# Nanobody design against an Hpt domain protein

The target is an Hpt domain protein from Comamonadaceae.

Target sequence: MSQTPQPIYLSIERAMEFIGDANGVLSLLKTLQQTLSDDLPRLQELLDKGEVYAANRILHQLKGFTPVFCVDSLVELVVQVEGMSKHAEASELRTAYAQLSPQLEALRQEVLDHLSRHSAA

Starting nanobody, numbered sequentially along its chain: ELQLVESGGGLVQAGGSLTVSCAASGFTSDFILTGWSRQAPGKERELVAAIIRFLPAVYADTVKGRFTISRDNAKNTLYLQMNSLKPEDTAMYYCAKYRYRRGKRFAYWGQGTQVTVSG

Predicted starting complex, target first:
Amino acid sequence: MSQTPQPIYLSIERAMEFIGDANGVLSLLKTLQQTLSDDLPRLQELLDKGEVYAANRILHQLKGFTPVFCVDSLVELVVQVEGMSKHAEASELRTAYAQLSPQLEALRQEVLDHLSRHSAA
Amino acid sequence: ELQLVESGGGLVQAGGSLTVSCAASGFTSDFILTGWSRQAPGKERELVAAIIRFLPAVYADTVKGRFTISRDNAKNTLYLQMNSLKPEDTAMYYCAKYRYRRGKRFAYWGQGTQVTVSG
Repeated sequence: MSQTPQPIYLSIERAMEFIGDANGVLSLLKTLQQTLSDDLPRLQELLDKGEVYAANRILHQLKGFTPVFCVDSLVELVVQVEGMSKHAEASELRTAYAQLSPQLEALRQEVLDHLSRHSAA
Repeated sequence: ELQLVESGGGLVQAGGSLTVSCAASGFTSDFILTGWSRQAPGKERELVAAIIRFLPAVYADTVKGRFTISRDNAKNTLYLQMNSLKPEDTAMYYCAKYRYRRGKRFAYWGQGTQVTVSG
């Protein structure tokens, strides 16, 4: 009996509630994987440079799609940090993002792991 | 309340084309996902094409290169252009929209429009 670590942040069950079929979920996860791989390094770079408005745009995108794929705790943190990015100074936003960033990186890895397991057919 | 009405279905010969439409009426868009699913008799419903807010459109492998999803925000209408139709595309086609608000997820479905591909 194989033991595979359950994802902490990715929720296939929630994606299935929206999408209704496993192949549809895989198709959307491929797009999500590419988006996270492109945007997470860019978001970190923008925050390091103090570019709050541009960072807000990426956080806004994350807020838009994470409810499809993610557990509520991650979605709520994304919403919280995105809301802060509308008003906070760069240093405050960087501190808040430091709590979010590890969870988004873990999500990205969980998506990659899931796709890897389902591309071997 | 929000209503989704599909139209444009019909009978078409294999190799033909058809466009189905989904008109939405009701509250303004704050949807995180909108798309088309289909269900053939005796089969499970399957996603055909979807737009997640801020992401490129996604297609089922069985329709890539033949189907195109698009939307006209001014008309609050979602479209599915279906080219090179095959008998296996025969199904009831449903428009769906999904919204997320305050930790809750809401799905809205239309009644469907039948597409029948002969030959």

All structures and outcomes here are computed predictions, untested by experiment.

1. Y98A, in CDR3, is predicted to be harmless. The tyrosine lies against target F18 and hydrogen-bonds to its backbone. Alanine keeps the contact without the bond, which suggests that neither the ring nor the hydroxyl is essential here. With nothing gained, the starting sequence remains the working design.

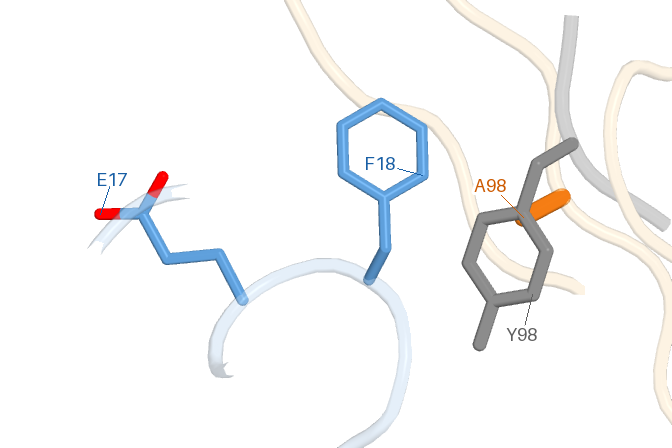
Y98A beside target E17 and F18, with the old side chain in gray, the new one in orange and target residues in blue. The close-ups each come from a single predicted structure, whose polar contacts are dashed; the discussion ignores those that don't recur across predictions.

2. R105Y, in CDR3, ranks worse and is dropped. Arginine forms a salt bridge with target D72 and hydrogen-bonds to the backbone of P67 and C70, though it sits near the target's positive R14. Tyrosine replaces that repulsion with a hydrogen bond but loses the links to D72 and C70, apparently a poor trade.

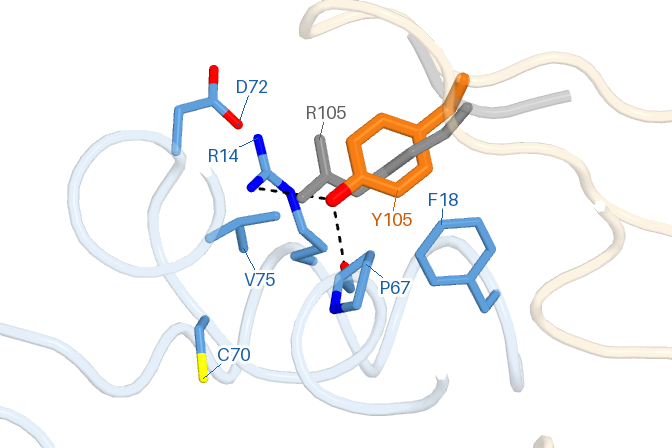
R105Y among target R14, F18, P67, C70 and D72.

3. I52Y, in CDR2, ranks about level with the working design and is not adopted. Both side chains meet the target's hydrophobic L28, F65 and F69, and tyrosine also reaches T31 and hydrogen-bonds to the L28 backbone. Binder L33 gains target L28 while binder L47 loses target I19. The ring seems to fit without net benefit.

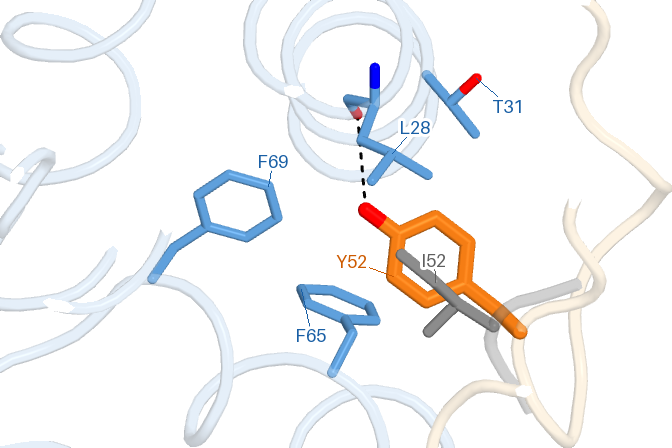
I52Y with target L28, T31, F65 and F69.

4. With I32V/I52T/R105K, predicted binding is far weaker. In CDR1, the shorter V32 loses target F18. Small, polar T52 has no lasting hold on the patch that isoleucine covered. K105 pairs with target E17 instead of D72 and lacks arginine's backbone bonds. Any of these losses could contribute, and none of the replacements is kept.

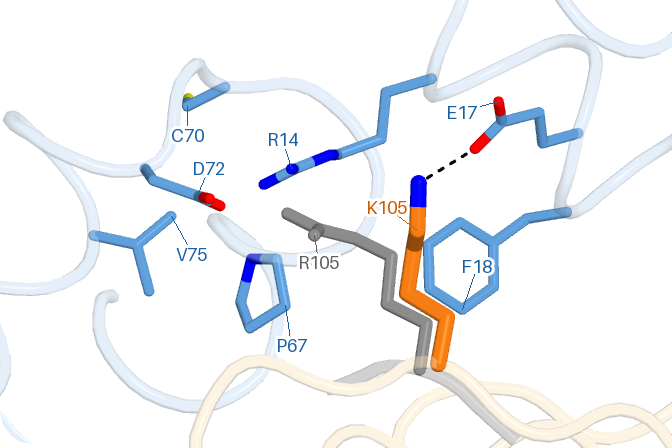
R105K near target R14, E17, F18, P67 and D72.

5. I32V/V58H/Y98W is inferior by the score and is set aside. V32 retains target P67 but loses F18 and V68. In CDR2, H58 keeps target L28 while exchanging S27 and T31 for I19 and G24. W98 touches target F18 without the backbone bond. Reduced hydrophobic coverage at position 32 is one possible cause, but it is not isolated.

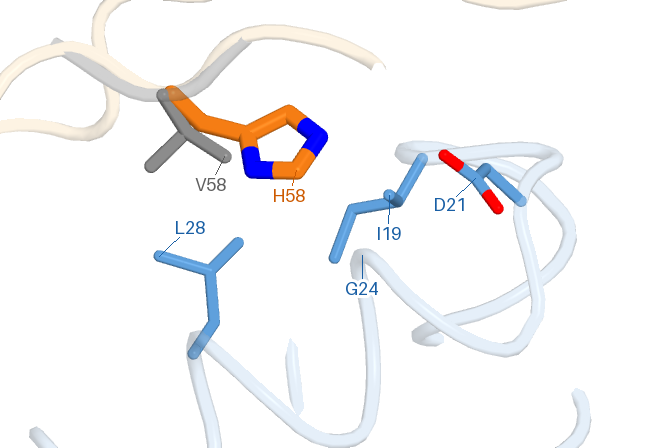
V58H with target I19, D21, G24 and L28, the old binder overlaid on the new pose.

6. The predicted effect of F54L/Y98K is strongly negative, and the pair is discarded. In CDR2, L54 keeps target H60 and Q61, adding a backbone hydrogen bond to Q61, but loses G64. K98 bonds to the backbone of target F18 and I19, while binder I32 loses target V68. Placing a charge beside hydrophobic residues may cost more than the new bonds repay, though either replacement could be responsible.

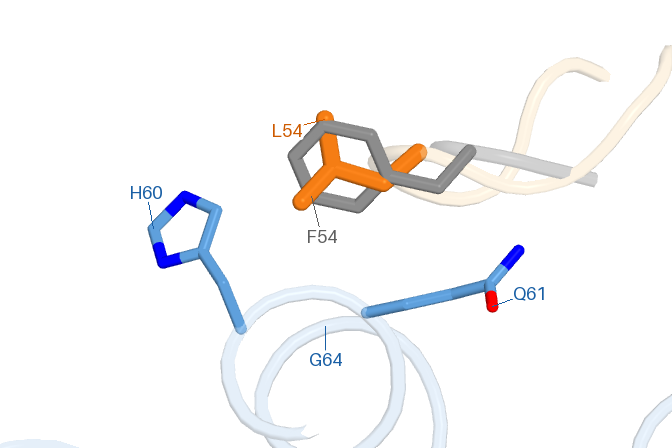
F54L beside target H60, Q61 and G64.

7. F54G ranks better and enters the working design. The ring's contacts with target H60, Q61 and G64 give way to only glancing ones, but neighboring binder R53 gains a backbone-to-backbone hydrogen bond with target F65. Glycine's flexibility may let CDR2 settle there. Other contacts shift too: target D72 trades its salt bridge with binder R105 for a hydrogen bond with binder Y100.

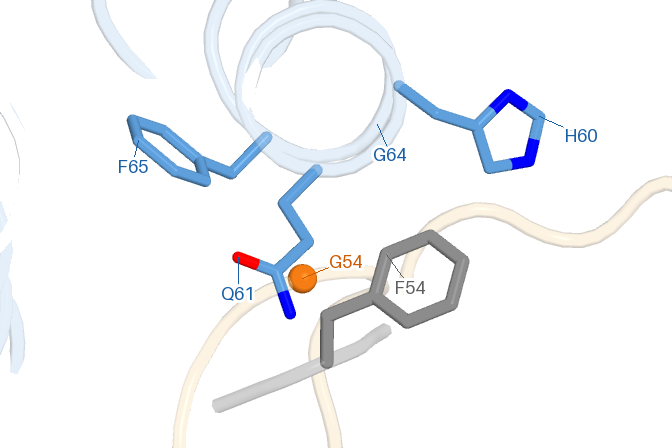
F54G with target H60, Q61, G64 and F65.

8. I52M/V58L is predicted to be very harmful and is not kept. M52 meets the same hydrophobic target residues as isoleucine, while L58 loses target T31. Binder R53 loses its bond to target F65, and target D72 switches back from binder Y100 to R105. Swapping two beta-branched side chains for longer ones may unseat CDR2.

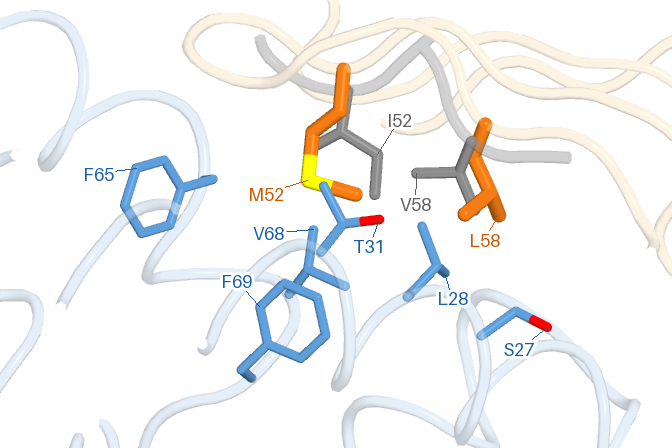
I52M/V58L against target S27, L28, T31, F65, V68 and F69.

9. A57P/Y98H is superior by the score, and both replacements carry forward. P57, in CDR2, grazes target T31 where alanine had no stable contact. H98 stays against target F18, without tyrosine's hydrogen bond in this model, and binder I32 regains target P67. Proline may stiffen the loop, but the contacts do not clearly explain the gain.

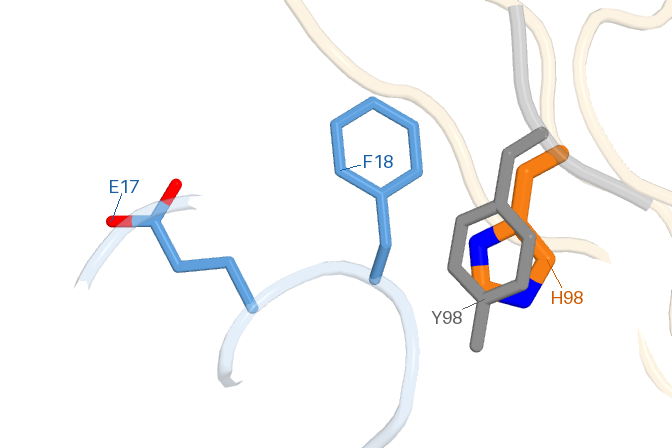
Y98H beside target E17 and F18.

10. Predicted binding is stronger with L33M/I52V/V58S, which joins the working design. In CDR1, M33 rests on target F18 and I19, which leucine only brushed. V52 preserves contact with target L28 and F65, and S58 hydrogen-bonds to target T31. Binder L47 and L55 gain target L28 and L32, respectively. Smaller CDR2 side chains may allow a closer fit, but the credit belongs to the whole set.

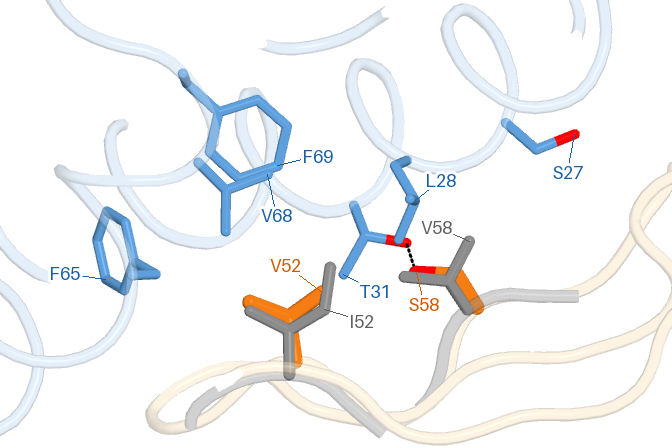
I52V/V58S with target S27, L28, T31 and F65.

11. R53Q/G54Q/H98F ranks far worse, leaving the working design unchanged. Q53 still touches target G64 but loses the backbone bond to F65, and Q54 leans on target Q61. F98 cannot make the hydrogen bond to the target F18 backbone that H98 now shows. Binder L55 also loses target L32. These losses may add up.

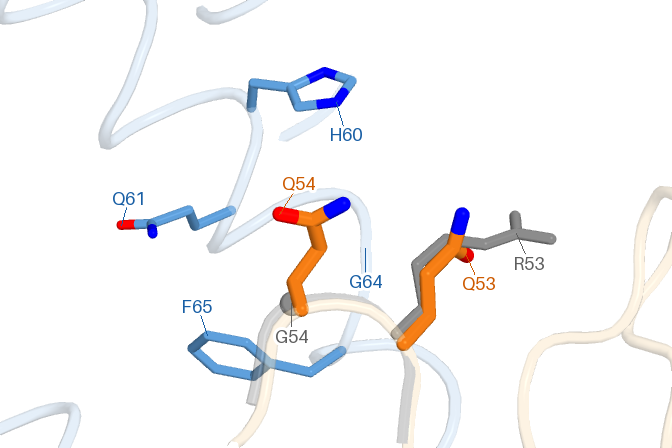
R53Q/G54Q near target H60, Q61, G64 and F65.

12. L55A, in CDR2, has a large negative predicted effect and is rejected. Leucine spans target T31, L32, T35, F65 and F69, whereas alanine merely skims the two threonines. Binder V52 also loses target L28. This single replacement suggests that filling the largely hydrophobic site between the target's helices is central to the interface.

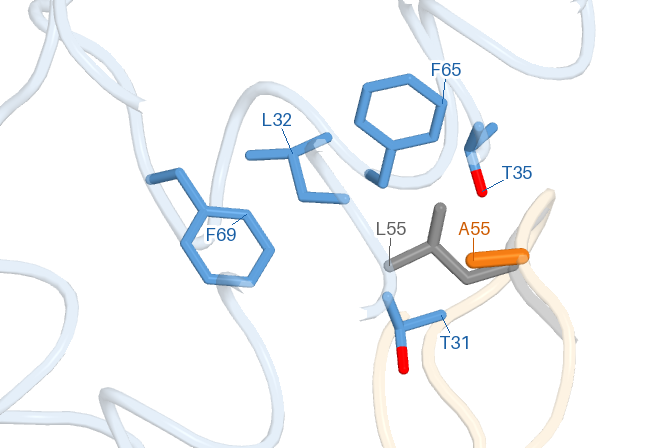
L55A among target T31, L32, T35, F65 and F69.

13. G54F leaves predicted binding about the same, so glycine stays. The ring recovers target H60, Q61 and G64, while binder R53 loses its backbone bond and binder L47 and L55 lose some packing. These changes may cancel out. The advantage of glycine in step 7 therefore seems to depend on the surrounding sequence.

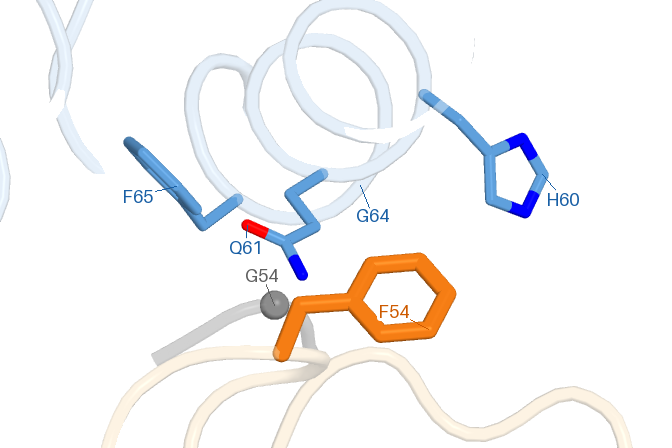
G54F with target H60, Q61, G64 and F65.

14. R53G/L55W is far inferior by the score and is dropped. G53 hardly reaches target G64 and loses the bond to F65. W55 covers much of leucine's site but misses target T35, while binder P56 and S58 lose target T31 and L28, respectively. An oversized ring, a looser backbone or both could explain this.

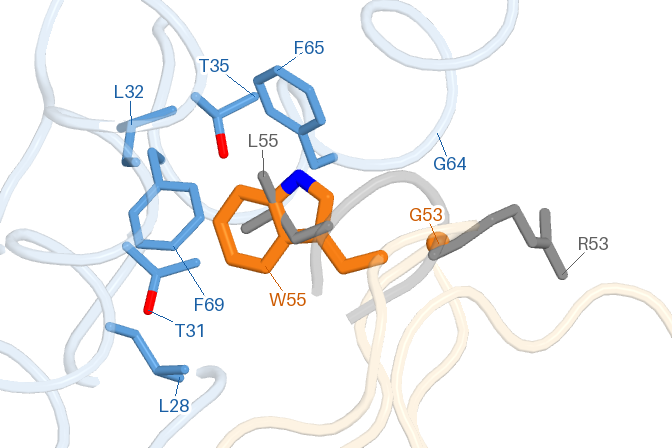
R53G/L55W against target L28, T31, L32, T35, G64 and F65.

15. V52A/R53N/Y100T is predicted to be harmful and goes no further. N53 preserves arginine's contacts. A52, however, gives up valine's firm contact with target L28 and F65, and T100, in CDR3, only brushes target F18 where tyrosine covered F18 and P67. Lost packing at either shortened side chain is the likelier cause.

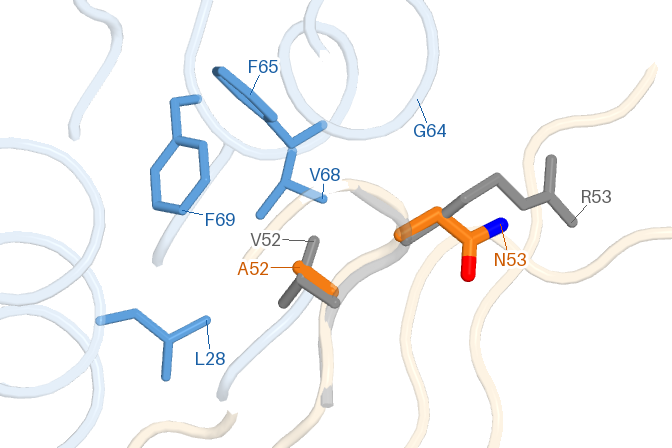
V52A/R53N with target L28, G64, F65 and V68.

16. R53S has a neutral predicted effect and is not adopted. Serine retains both the contact with target G64 and the bond to F65. Because that bond joins two backbones, arginine's length and charge appear dispensable.

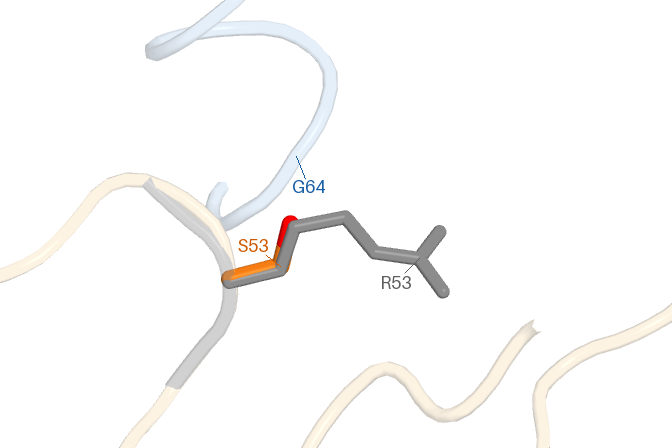
R53S beside target G64.

17. A50V, in CDR2, is predicted to be harmless, and the working design keeps alanine. Valine makes fuller contact with target L28, but framework L47 of the binder loses its own contact with that residue. One hydrophobic contact seems simply to replace another.

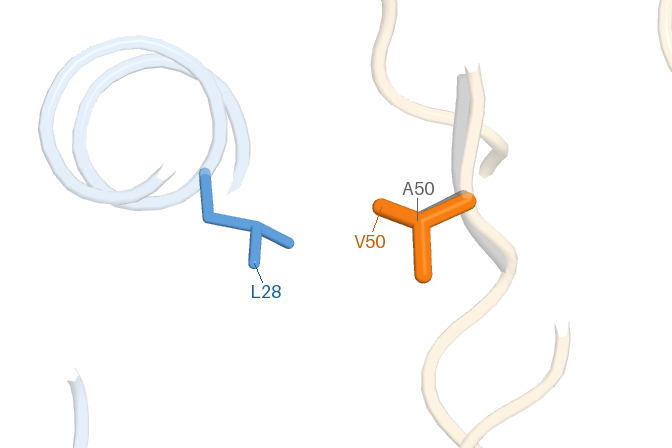
A50V beside target L28.

18. A50I/R53H ranks worse and is set aside. Despite its size, I50 only grazes target I19 and L28, and binder L47 again loses target L28. H53 retains arginine's contacts. Isoleucine may disturb the packing without valine's compensation, though the two replacements are not tested separately.

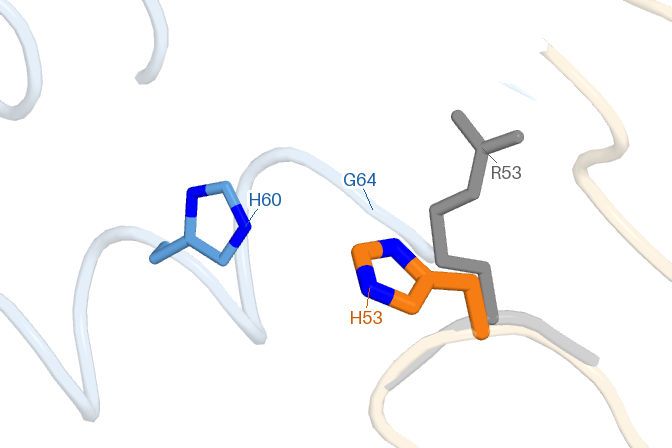
R53H near target H60 and G64.

19. Predicted binding is weaker with R53S/H98F, which is not kept. S53 preserves its contacts, while F98 touches target F18 without histidine's backbone bond, and binder R105 loses packing against target E17. Since R53S alone is harmless, suspicion falls on H98F. The missing bond may not be the whole reason, as alanine does without it in step 1. A bulky ring with no polar group may suit this spot poorly.

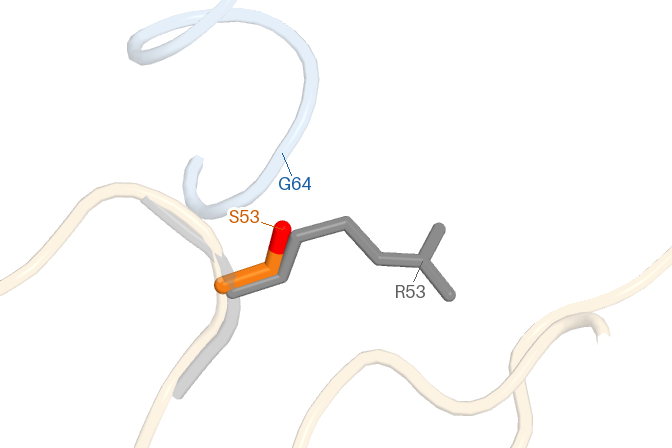
R53S with target G64.

The best design overall is the working design from step 10, carrying L33M/I52V/F54G/A57P/V58S/Y98H. It ranks far better than the start, and its interface is predicted with confidence.

Final sequence: ELQLVESGGGLVQAGGSLTVSCAASGFTSDFIMTGWSRQAPGKERELVAAIVRGLPPSYADTVKGRFTISRDNAKNTLYLQMNSLKPEDTAMYYCAKHRYRRGKRFAYWGQGTQVTVSG

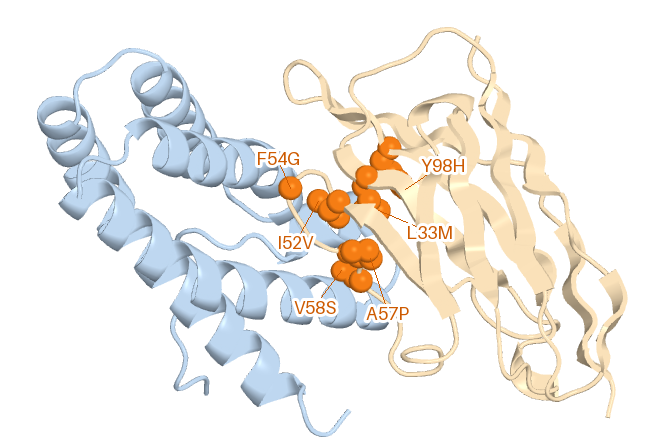
The final complex, with the target in pale blue, the binder in pale orange and side chains that differ from the start as orange spheres.

The predictions favor a binder whose CDR2 fits closely against the helical surface around target L28, T31, L32, F65 and F69. Leucine at binder position 55 has the clearest support. Position 52 suits a hydrophobic side chain such as valine or isoleucine, with tyrosine tolerated. P57 and a small hydrogen-bonding S58 each belong to a favored combination. Position 53 appears to work through its backbone and accepts serine, while glycine at 54 matches or beats phenylalanine, depending on context.

A second cluster surrounds target F18, where the favored design places binder I32, M33, H98, Y100 and R105. These supply hydrophobic coverage, a hydrogen bond from H98 to the target backbone and a salt bridge from R105 to target E17. Elsewhere, binder L47 and Y59 bond through their backbones to target D21 and S27, and binder D61 pairs with target K30, though these positions are never varied.

The predictions disfavor alanine at 55, tyrosine at 105 and probably phenylalanine at 98. With less certainty, because the replacements come in groups, they also argue against shortening 32 or 100, alanine or threonine at 52, tryptophan at 55, larger side chains at 58 and lysine at 98. Overall, they favor keeping both hydrophobic patches covered by side chains that fit without displacing their neighbors.